Substitutions in an antibody Fv modelled against an excisionase-family protein

The target was a DNA binding domain-containing protein of the excisionase family, from Acidobacteriaceae. Its site comprised two helical stretches, a short glycine- and proline-containing loop, and nearby strand and loop residues. All structures and outcomes were computed, not measured, with each effect judged by comparing the scores of predicted interfaces.

Target sequence: MSPTMSSFEPFVDAAEASQFVRLHPATVQRLAREGALPGHPLGNGRRRRWRFRISELQDWLSSRSNAER

Starting Fv: VH: EVQLVESGGGLVKPGGSLKLSCAASGFTFEDFYMSWVRQTPEKRLEWVAMIALNNNDKYYPDSVKGRFTISRDNAKNTLYLQMSSLRSEDTAMYYCARFAFRIGFAYWGQGTLVTVSS VL: DIQMTQSPASQSASLGESVTITCLASQTINNALAWYQQKPGKSPQLLIYAADTLADGVPSRFSGSGSGTKFSFKISSLQAEDFVSYYCQQIYSYPFTFGGGTKLEIK

In silico complex, binder last:
């Protein structure tokens, strides 16, 4: 699946993303910075302010489930 | 420090099978998508498999789809590539690589050589 | 599939010169392009990601530019260790295809 959205979807900030994936906001920001989960940095890398699309986080969260060990 | 160490390469006849392993250390393995990338004798680089955080979400190019299976054991920090119905064009150095969204492949193993020959 | 056409396939240059390598994508990949260096007998090493962002620890003489379908990679003030191979890769959509590579040789 492509990480690119096929239709319009607004971005949410790290606070809302953290509630959705049920991880601490600092953990979400660290994982985004490391590239472990899909995130979109604001600006040209000056500050690591992150934005997220819930659909991308949902796909990521589904692959994180422990339905398989 | 991030380390990826491949093993399991060797000489195999056409139509044969081989299973590669990649031992990961120095990072939380279960947090990262993982991939296999191969380099042919002609030095072409080809991405050959990706696995998400569990064994349900796997991706392949058409060239290996149906013949190769990527898998992971998060308890053992190990990535696998099961190869079957091997062909001479599968001869390559096979690298384990860690995928990072937005970035690509910043961490690679040293590779393990697979030679498919009569 | 997105085809990545990398040119030139080989290039000669002298120490201290600058070189530019290009990659053309068969359709837009926005900025989802990475550049790798590969020394003989070693695995590839990421130099540039997101078309123009230097990976950690990469010297500033390396740079990247472009978006959409045309991308450039430049090495300023070539040093002896730079005469190795370089590859681009798109990570916009599966399959994540590489360019054919450029071997840089000392003149």
């Amino acid at each position: 699946m492509s990480p690119t959205m096929s239709s319009f979807e607004p971005f949410v900030d790290a606070a809302e993303a953290s509630q959705f994936v049920r991880l601490h906001p600092a953990t979400v920001q660290r994982l985004a910075r490391e590239g472990a989960l899909p995130g979109h940095p604001l600006g040209n890398g000056r500050r690591r302010r992150w934005r997220f699309r819930i659909s991308e986080l949902q796909d990521w969260l589904s692959s994180r489930s422990n339905a398989e060990r | 420090e991030v380390q990826l160490v491949e093993s399991g390469g060797g000489l195999v006849k056409p139509g044969g099978s081989l299973k590669l392993s990649c031992a990961a250390s120095g990072f939380t393995f279960e947090d990262f998508y993982m991939s296999w990338v191969r380099q042919t004798p002609e030095k072409r680089l080809e991405w050959v498999a990706m696995i998400a955080l569990n064994n349900n979400d796997k991706y392949y190019p058409d060239s290996v789809k149906g013949r190769f299976t990527i898998s992971r054991d998060n308890a053992k920090n190990t990535l696998y590539l099961q190869m079957s119905s091997l062909r001479s064009e599968d001869t390559a150095m096979y690298y384990c690589a860690r995928f990072a969204f937005r970035i690509g492949f910043a961490y690679w193993g040293q590779g393990t050589l697979v030679t498919v020959s009569s | 599939d997105i085809q990545m056409t990398q040119s030139p396939a080989s290039q000669s240059a002298s120490l201290g010169e600058s070189v530019t390598i290009t990659c053309l994508a068969s359709q837009t990949i926005n900025n989802a392009l990475a550049w790798y260096q590969q020394k003989p007998g070693k695995s590839p090493q990421l130099l540039i990601y997101a078309a123009d962002t230097l990976a950690d620890g990469v010297p500033s003489r390396f740079s990247g530019s472009g978006s959409g379908t045309k991308f450039s990679f430049k090495i300023s003030s070539l040093q002896a260790e730079d005469f190795v191979s370089y590859y681009c890769q798109q990570i916009y959509s599966y399959p994540f295809t590489f360019g054919g590579g450029t071997k840089l040789e000392i003149k």

Numbering ran sequentially along each chain, and Fv residues are labelled heavy or light. At the start, heavy Asp31 formed a salt bridge with target Arg64, heavy Phe32 rested on target Glu34 and Ala36, CDR-H2 lay against the helix bearing target Trp60 and Ser63, and CDR-H3 followed the loop from target Gly35 to Pro38. Each variant was made from, and compared with, the best design so far, called the incumbent.

The first variant had arginine in place of heavy Ala100, which sat against target Gly35. It scored far below the incumbent. No reliable binding arrangement emerged, possibly because a long, charged side chain could not fit where a methyl group had met the target backbone.

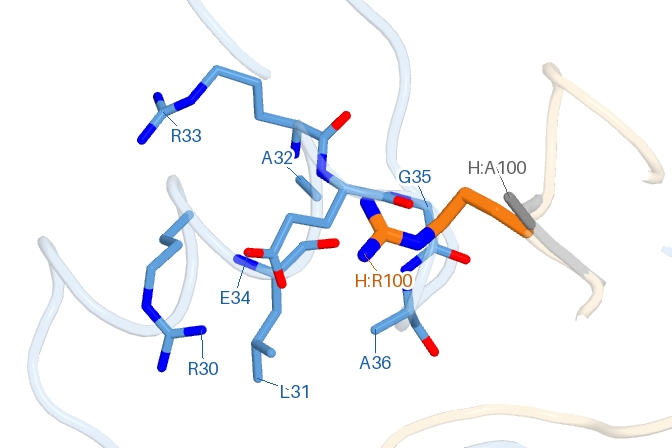
Arginine (orange) in place of heavy Ala100 (gray), overlaid on the earlier design's pose, with target Arg30 through Ala36 in blue. Here and below, any dashes link polar atoms that lie close in one sampled model; some don't hold up in repeat predictions, and the text doesn't count them.

Next came leucine in place of heavy Tyr59, a CDR-H2 residue that only grazed target Met1. This variant was predicted to bind worse. Its placement on the target was uncertain, which so marginal a contact did not explain.

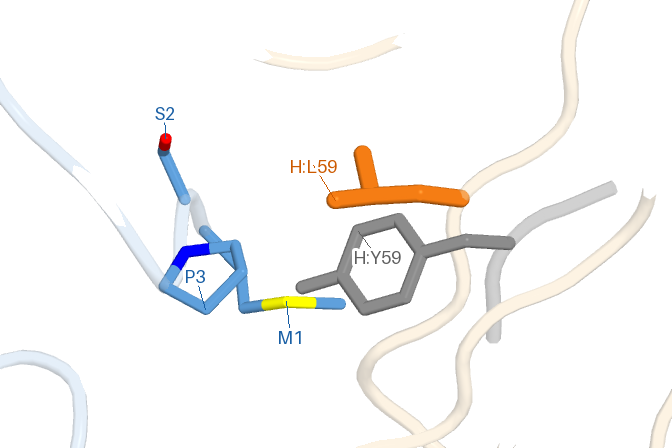
Leucine in place of heavy Tyr59, with target Met1, Ser2 and Pro3.

One variant combined tyrosine in place of heavy Arg102 with asparagine in place of light Tyr92. The arginine had touched target Pro41 and Trp50 while lying near the like charge of target Arg48, and light Tyr92 had brushed target Pro3. The pair scored above the incumbent, and both were carried forward. Heavy Tyr102 retained only the Pro41 contact, light Asn92 had no steady partner, and heavy Asp31 lost its packing against target Leu31. Relief of repulsion between the arginines was a plausible cause, although neither substitution was tested alone.

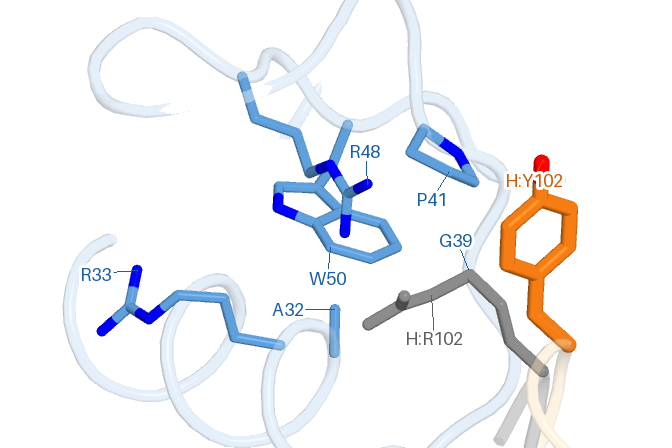
Tyrosine in place of heavy Arg102, with target residues including Pro41, Arg48 and Trp50.

Serine was then tried in place of heavy Asn54, which hydrogen-bonded to the backbone of target Ser63 and touched both that residue and target Asn66. The variant was predicted to bind better and became the incumbent. The serine gave up the hydrogen bond and settled against target Asn66 and Ala67, suggesting that a compact side chain suited this end of the helix.

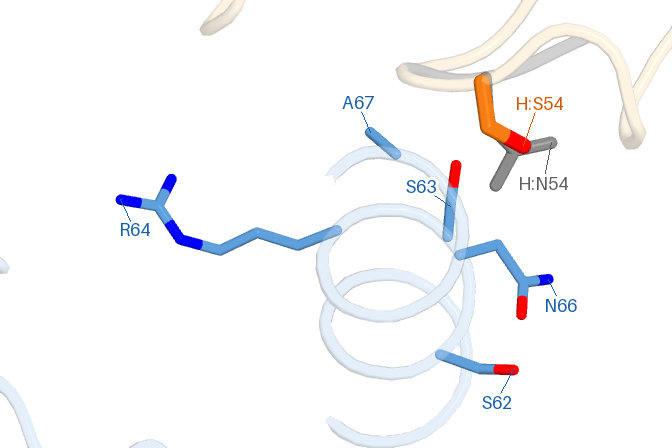
Serine in place of heavy Asn54, with target residues including Ser63, Asn66 and Ala67.

In CDR-H3, histidine in place of heavy Phe101 was paired with phenylalanine in place of heavy Tyr102. Heavy Phe101 lay across target Gly35, Ala36, Leu37 and Pro38, with a backbone-to-backbone hydrogen bond to Gly35, while the tyrosine rested on target Pro41. The variant scored far below the incumbent. All these contacts persisted, so they did not account for the drop. The more polar histidine may have matched the nonpolar loop poorly, but loss of the tyrosine hydroxyl could also have mattered.

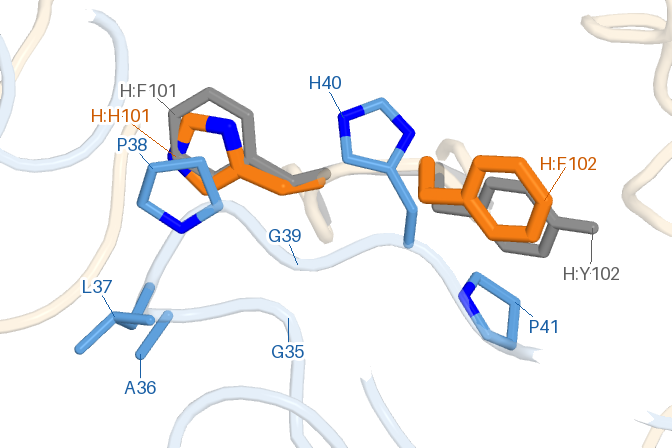
Histidine in place of heavy Phe101 and phenylalanine in place of heavy Tyr102, with target Gly35 through Pro41.

Another variant put lysine in place of heavy Ala52, which scarcely reached target Ser63. It was predicted to bind better, and the lysine was kept. The longer side chain lay against Ser63 and formed a salt bridge with target Asp59, while heavy Tyr33 gained a contact with target Trp60. Lysine probably supplied the reach and charge needed to engage a carboxylate that alanine could not.

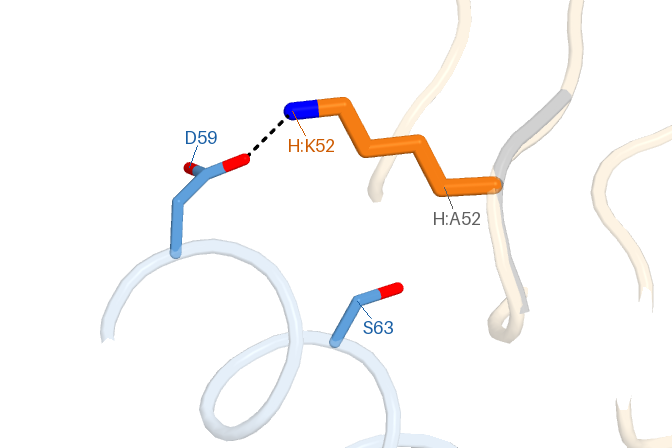
Lysine in place of heavy Ala52, with target Asp59 and Ser63.

Arginine in place of heavy Ser54 was combined with glutamate in place of heavy Asp57. The serine had contacted target Asn66 and Ala67, and the aspartate had hydrogen-bonded to target Ser63. Together they scored below the incumbent. The glutamate preserved that bond and the arginine bonded to the backbone of Asn66, but the Ala67 contact disappeared, as did the one between heavy Tyr33 and target Trp60. The longer side chains may have disturbed the packing, though their effects could not be separated.

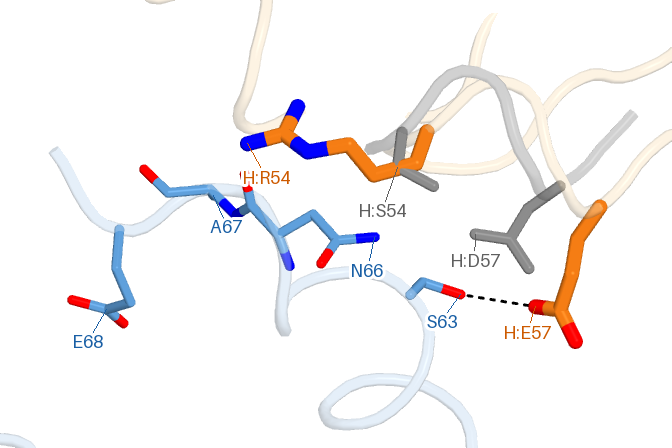
Arginine in place of heavy Ser54 and glutamate in place of heavy Asp57, with target Ser63, Asn66, Ala67 and Glu68.

Valine was introduced in place of heavy Phe101, the residue spanning target Gly35 to Pro38. Predicted binding was far worse. The Fv could not be placed with confidence, perhaps because a short, branched side chain covered too little of the loop.

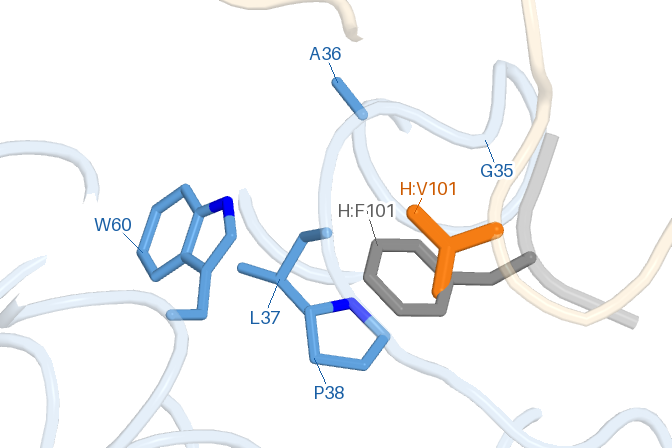
Valine in place of heavy Phe101, with target Gly35 through Pro38 and Trp60.

Leucine in place of heavy Phe99 altered a residue with only a glancing contact to target Gly35. This variant scored below the incumbent. The leucine remained just as peripheral, but other contacts shifted. Heavy Asp57 moved its hydrogen bond from target Ser63 to Asn66, and heavy Tyr102 gained packing on target His40 and a hydrogen bond to target Glu56. Heavy Leu53 and Phe101 lost their packing on target Trp60 and Gly35, respectively. The original ring may therefore have supported the binding loops indirectly.

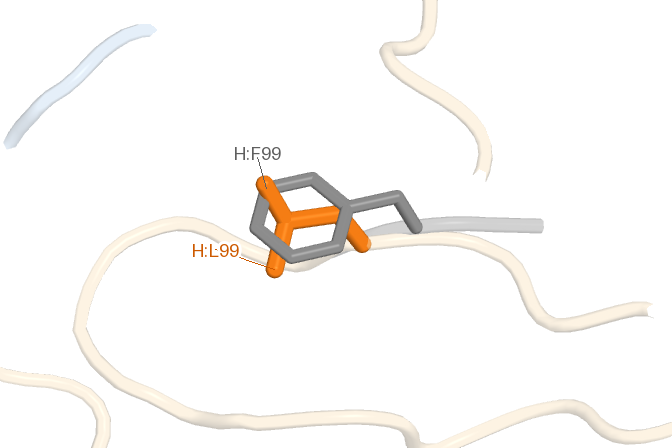
Leucine in place of heavy Phe99, with no target residue near enough to be drawn.

Glycine in place of heavy Asp31 was tested with aspartate in place of heavy Phe101. In the incumbent, heavy Asp31 paired with target Arg64 and again touched target Leu31, while the phenylalanine covered target Gly35 to Pro38. The variant was predicted to bind far worse. It gave no dependable model of the complex, and either removing the salt bridge or bringing a charge onto the nonpolar loop could have been responsible.

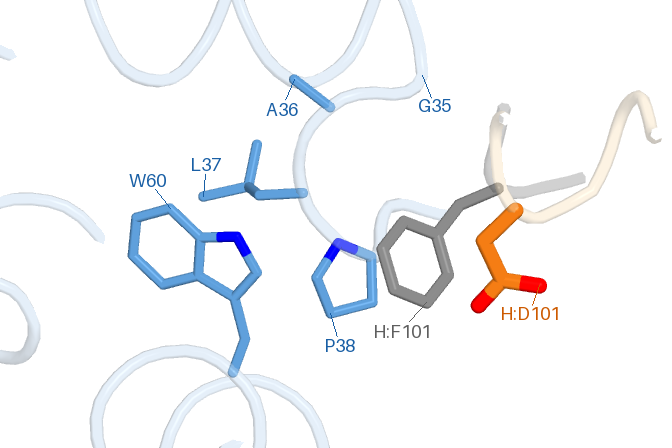
Aspartate in place of heavy Phe101, overlaid on the earlier design's pose, with target Gly35 through Pro38 and Trp60.

The next variant carried threonine in place of heavy Ala100, which abutted target Gly35, and phenylalanine in place of light Tyr49, a framework residue that skimmed target Arg48. Its score fell below the incumbent's. The threonine still met Gly35, and light Phe49 made no lasting contact. Heavy Phe32 and Asp57 gained packing on target Gly35 and Ser63, respectively, so the contacts offered no clear explanation. Extra bulk at heavy position 100 would fit the earlier arginine result, but the light substitution could not be excluded.

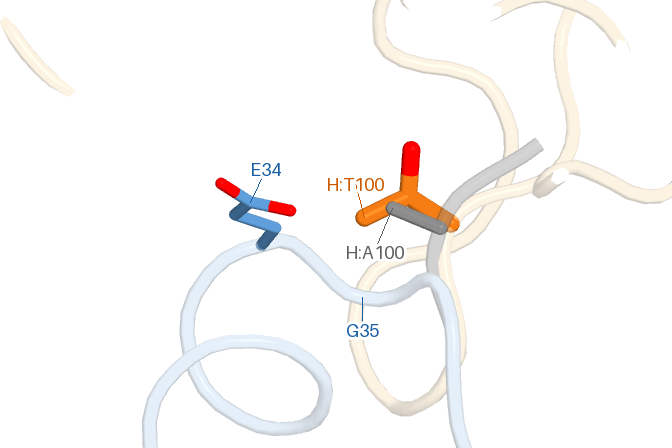
Threonine in place of heavy Ala100, with target Glu34 and Gly35.

Arginine was put in place of heavy Asp31, the partner of target Arg64 and Leu31. The result was predicted to bind worse. Both contacts vanished, and the arginine lay near the positive charge of target Arg30. Heavy Leu53 also left target Trp60, and heavy Asp57 lost its hydrogen bond to target Ser63. The charge reversal had probably exchanged attraction for repulsion.

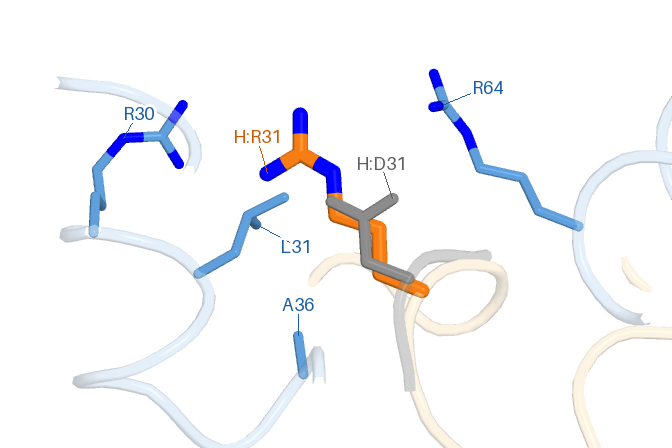
Arginine in place of heavy Asp31, with target Arg30, Leu31, Ala36 and Arg64.

Leucine was tried in place of heavy Phe101, which lay along target Gly35 to Pro38. It scored far below the incumbent. As with valine, no convincing complex was obtained, suggesting that hydrophobicity alone was insufficient and that the loop favored a broad, flat ring.

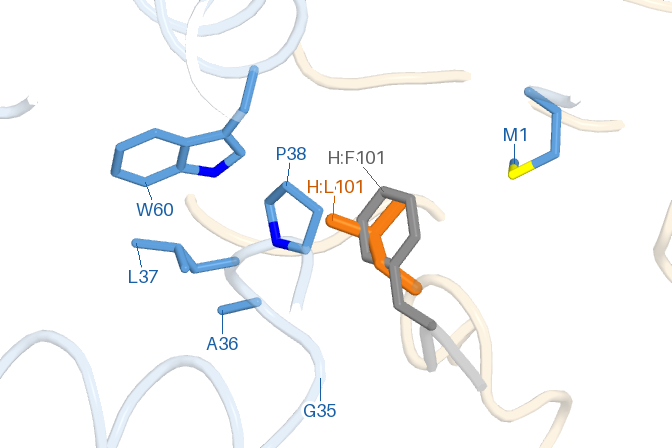
Leucine in place of heavy Phe101, with target Met1, Gly35 through Pro38 and Trp60.

Tyrosine in place of heavy Leu53 changed a residue that nestled against target Trp60, Ser63 and Arg64 and hydrogen-bonded through its backbone to Ser63. This variant was predicted to bind far worse. The tyrosine still touched all three and formed hydrogen bonds to Trp60 and the backbone of target Ala36, but the bond to Ser63 was gone. Heavy Lys52 lost both its salt bridge and its Ser63 contact, and heavy Tyr33 parted from Trp60. The larger ring seemingly gained its bonds at its neighbours' expense.

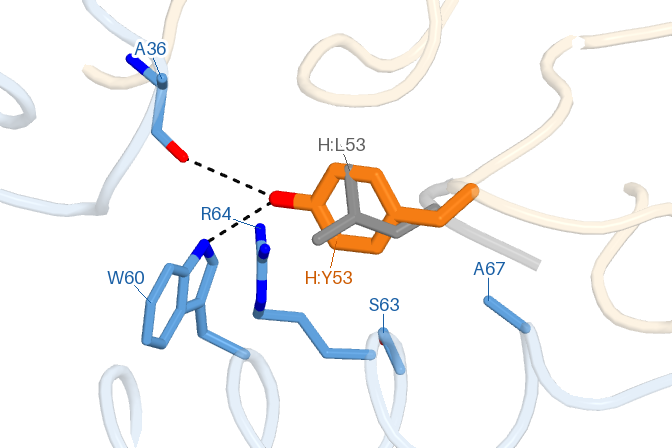
Tyrosine in place of heavy Leu53, with target Ala36, Trp60, Ser63, Arg64 and Ala67.

Isoleucine in place of heavy Leu53, which met target Trp60, Ser63 and Arg64, came with glutamate in place of heavy Asp57, a hydrogen-bond partner of Ser63. The combination scored far below the incumbent. The isoleucine touched target Ala67 instead of Trp60, and neither new residue hydrogen-bonded to Ser63. Heavy Asn56 gained a bond to the backbone of target Asn66, but heavy Tyr33, Lys52 and Ser54 lost their respective contacts with target Trp60, Asp59 and Asn66. Altered branching may have shifted CDR-H2 along the helix, although the glutamate could have contributed.

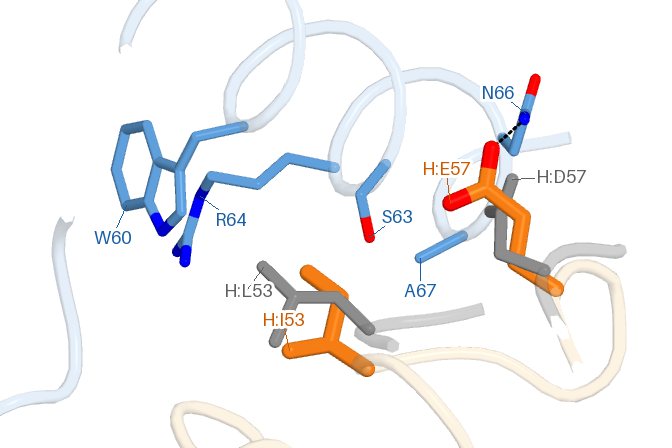
Isoleucine in place of heavy Leu53 and glutamate in place of heavy Asp57, with target Trp60, Ser63, Arg64, Asn66 and Ala67.

Arginine was tested in place of heavy Lys52, which paired with target Asp59 and leaned on target Ser63. The variant was predicted to bind worse. The salt bridge survived but the Ser63 contact did not, implying that side-chain shape mattered as well as charge.

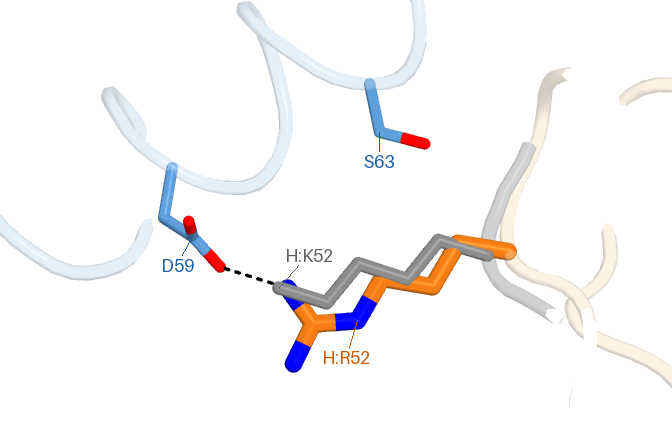
Arginine in place of heavy Lys52, with target Asp59 and Ser63.

The best design overall carried lysine in place of heavy Ala52, serine in place of heavy Asn54, tyrosine in place of heavy Arg102 and asparagine in place of light Tyr92. It scored far above the starting Fv, and its interface was predicted with confidence.

Final Fv: VH: EVQLVESGGGLVKPGGSLKLSCAASGFTFEDFYMSWVRQTPEKRLEWVAMIKLSNNDKYYPDSVKGRFTISRDNAKNTLYLQMSSLRSEDTAMYYCARFAFYIGFAYWGQGTLVTVSS VL: DIQMTQSPASQSASLGESVTITCLASQTINNALAWYQQKPGKSPQLLIYAADTLADGVPSRFSGSGSGTKFSFKISSLQAEDFVSYYCQQINSYPFTFGGGTKLEIK

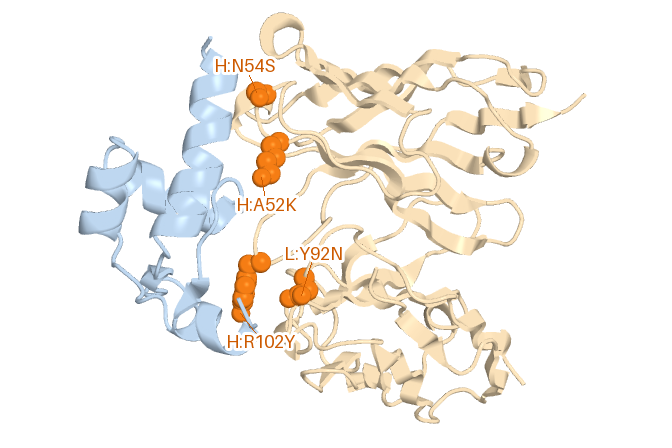
The whole final complex, with the target pale blue, the Fv pale orange and side chains differing from the start as orange spheres.

Overall, the predictions favored an interface carried by the heavy chain. Along the target loop from Gly35 to Pro38, they preferred the nonpolar aromatic ring of heavy Phe101 beside a small heavy Ala100, with heavy Phe99 as a likely support and, less certainly, an uncharged heavy Tyr102 on target Pro41. Along the helix, they favored heavy Lys52 opposite target Asp59, heavy Leu53 and Tyr33 against target Trp60, a compact heavy Ser54 beside target Asn66 and Ala67, and heavy Asp57 bonded to target Ser63. An acidic heavy Asp31 facing target Arg64, and heavy Phe32 on target Glu34 and Ala36, completed the surface. The predictions disfavored arginine at heavy positions 31 and 100, aliphatic replacements for heavy Phe101, and CDR-H2 substitutions that added hydrogen bonds while disrupting the contacts around target Asp59, Trp60 and Ser63.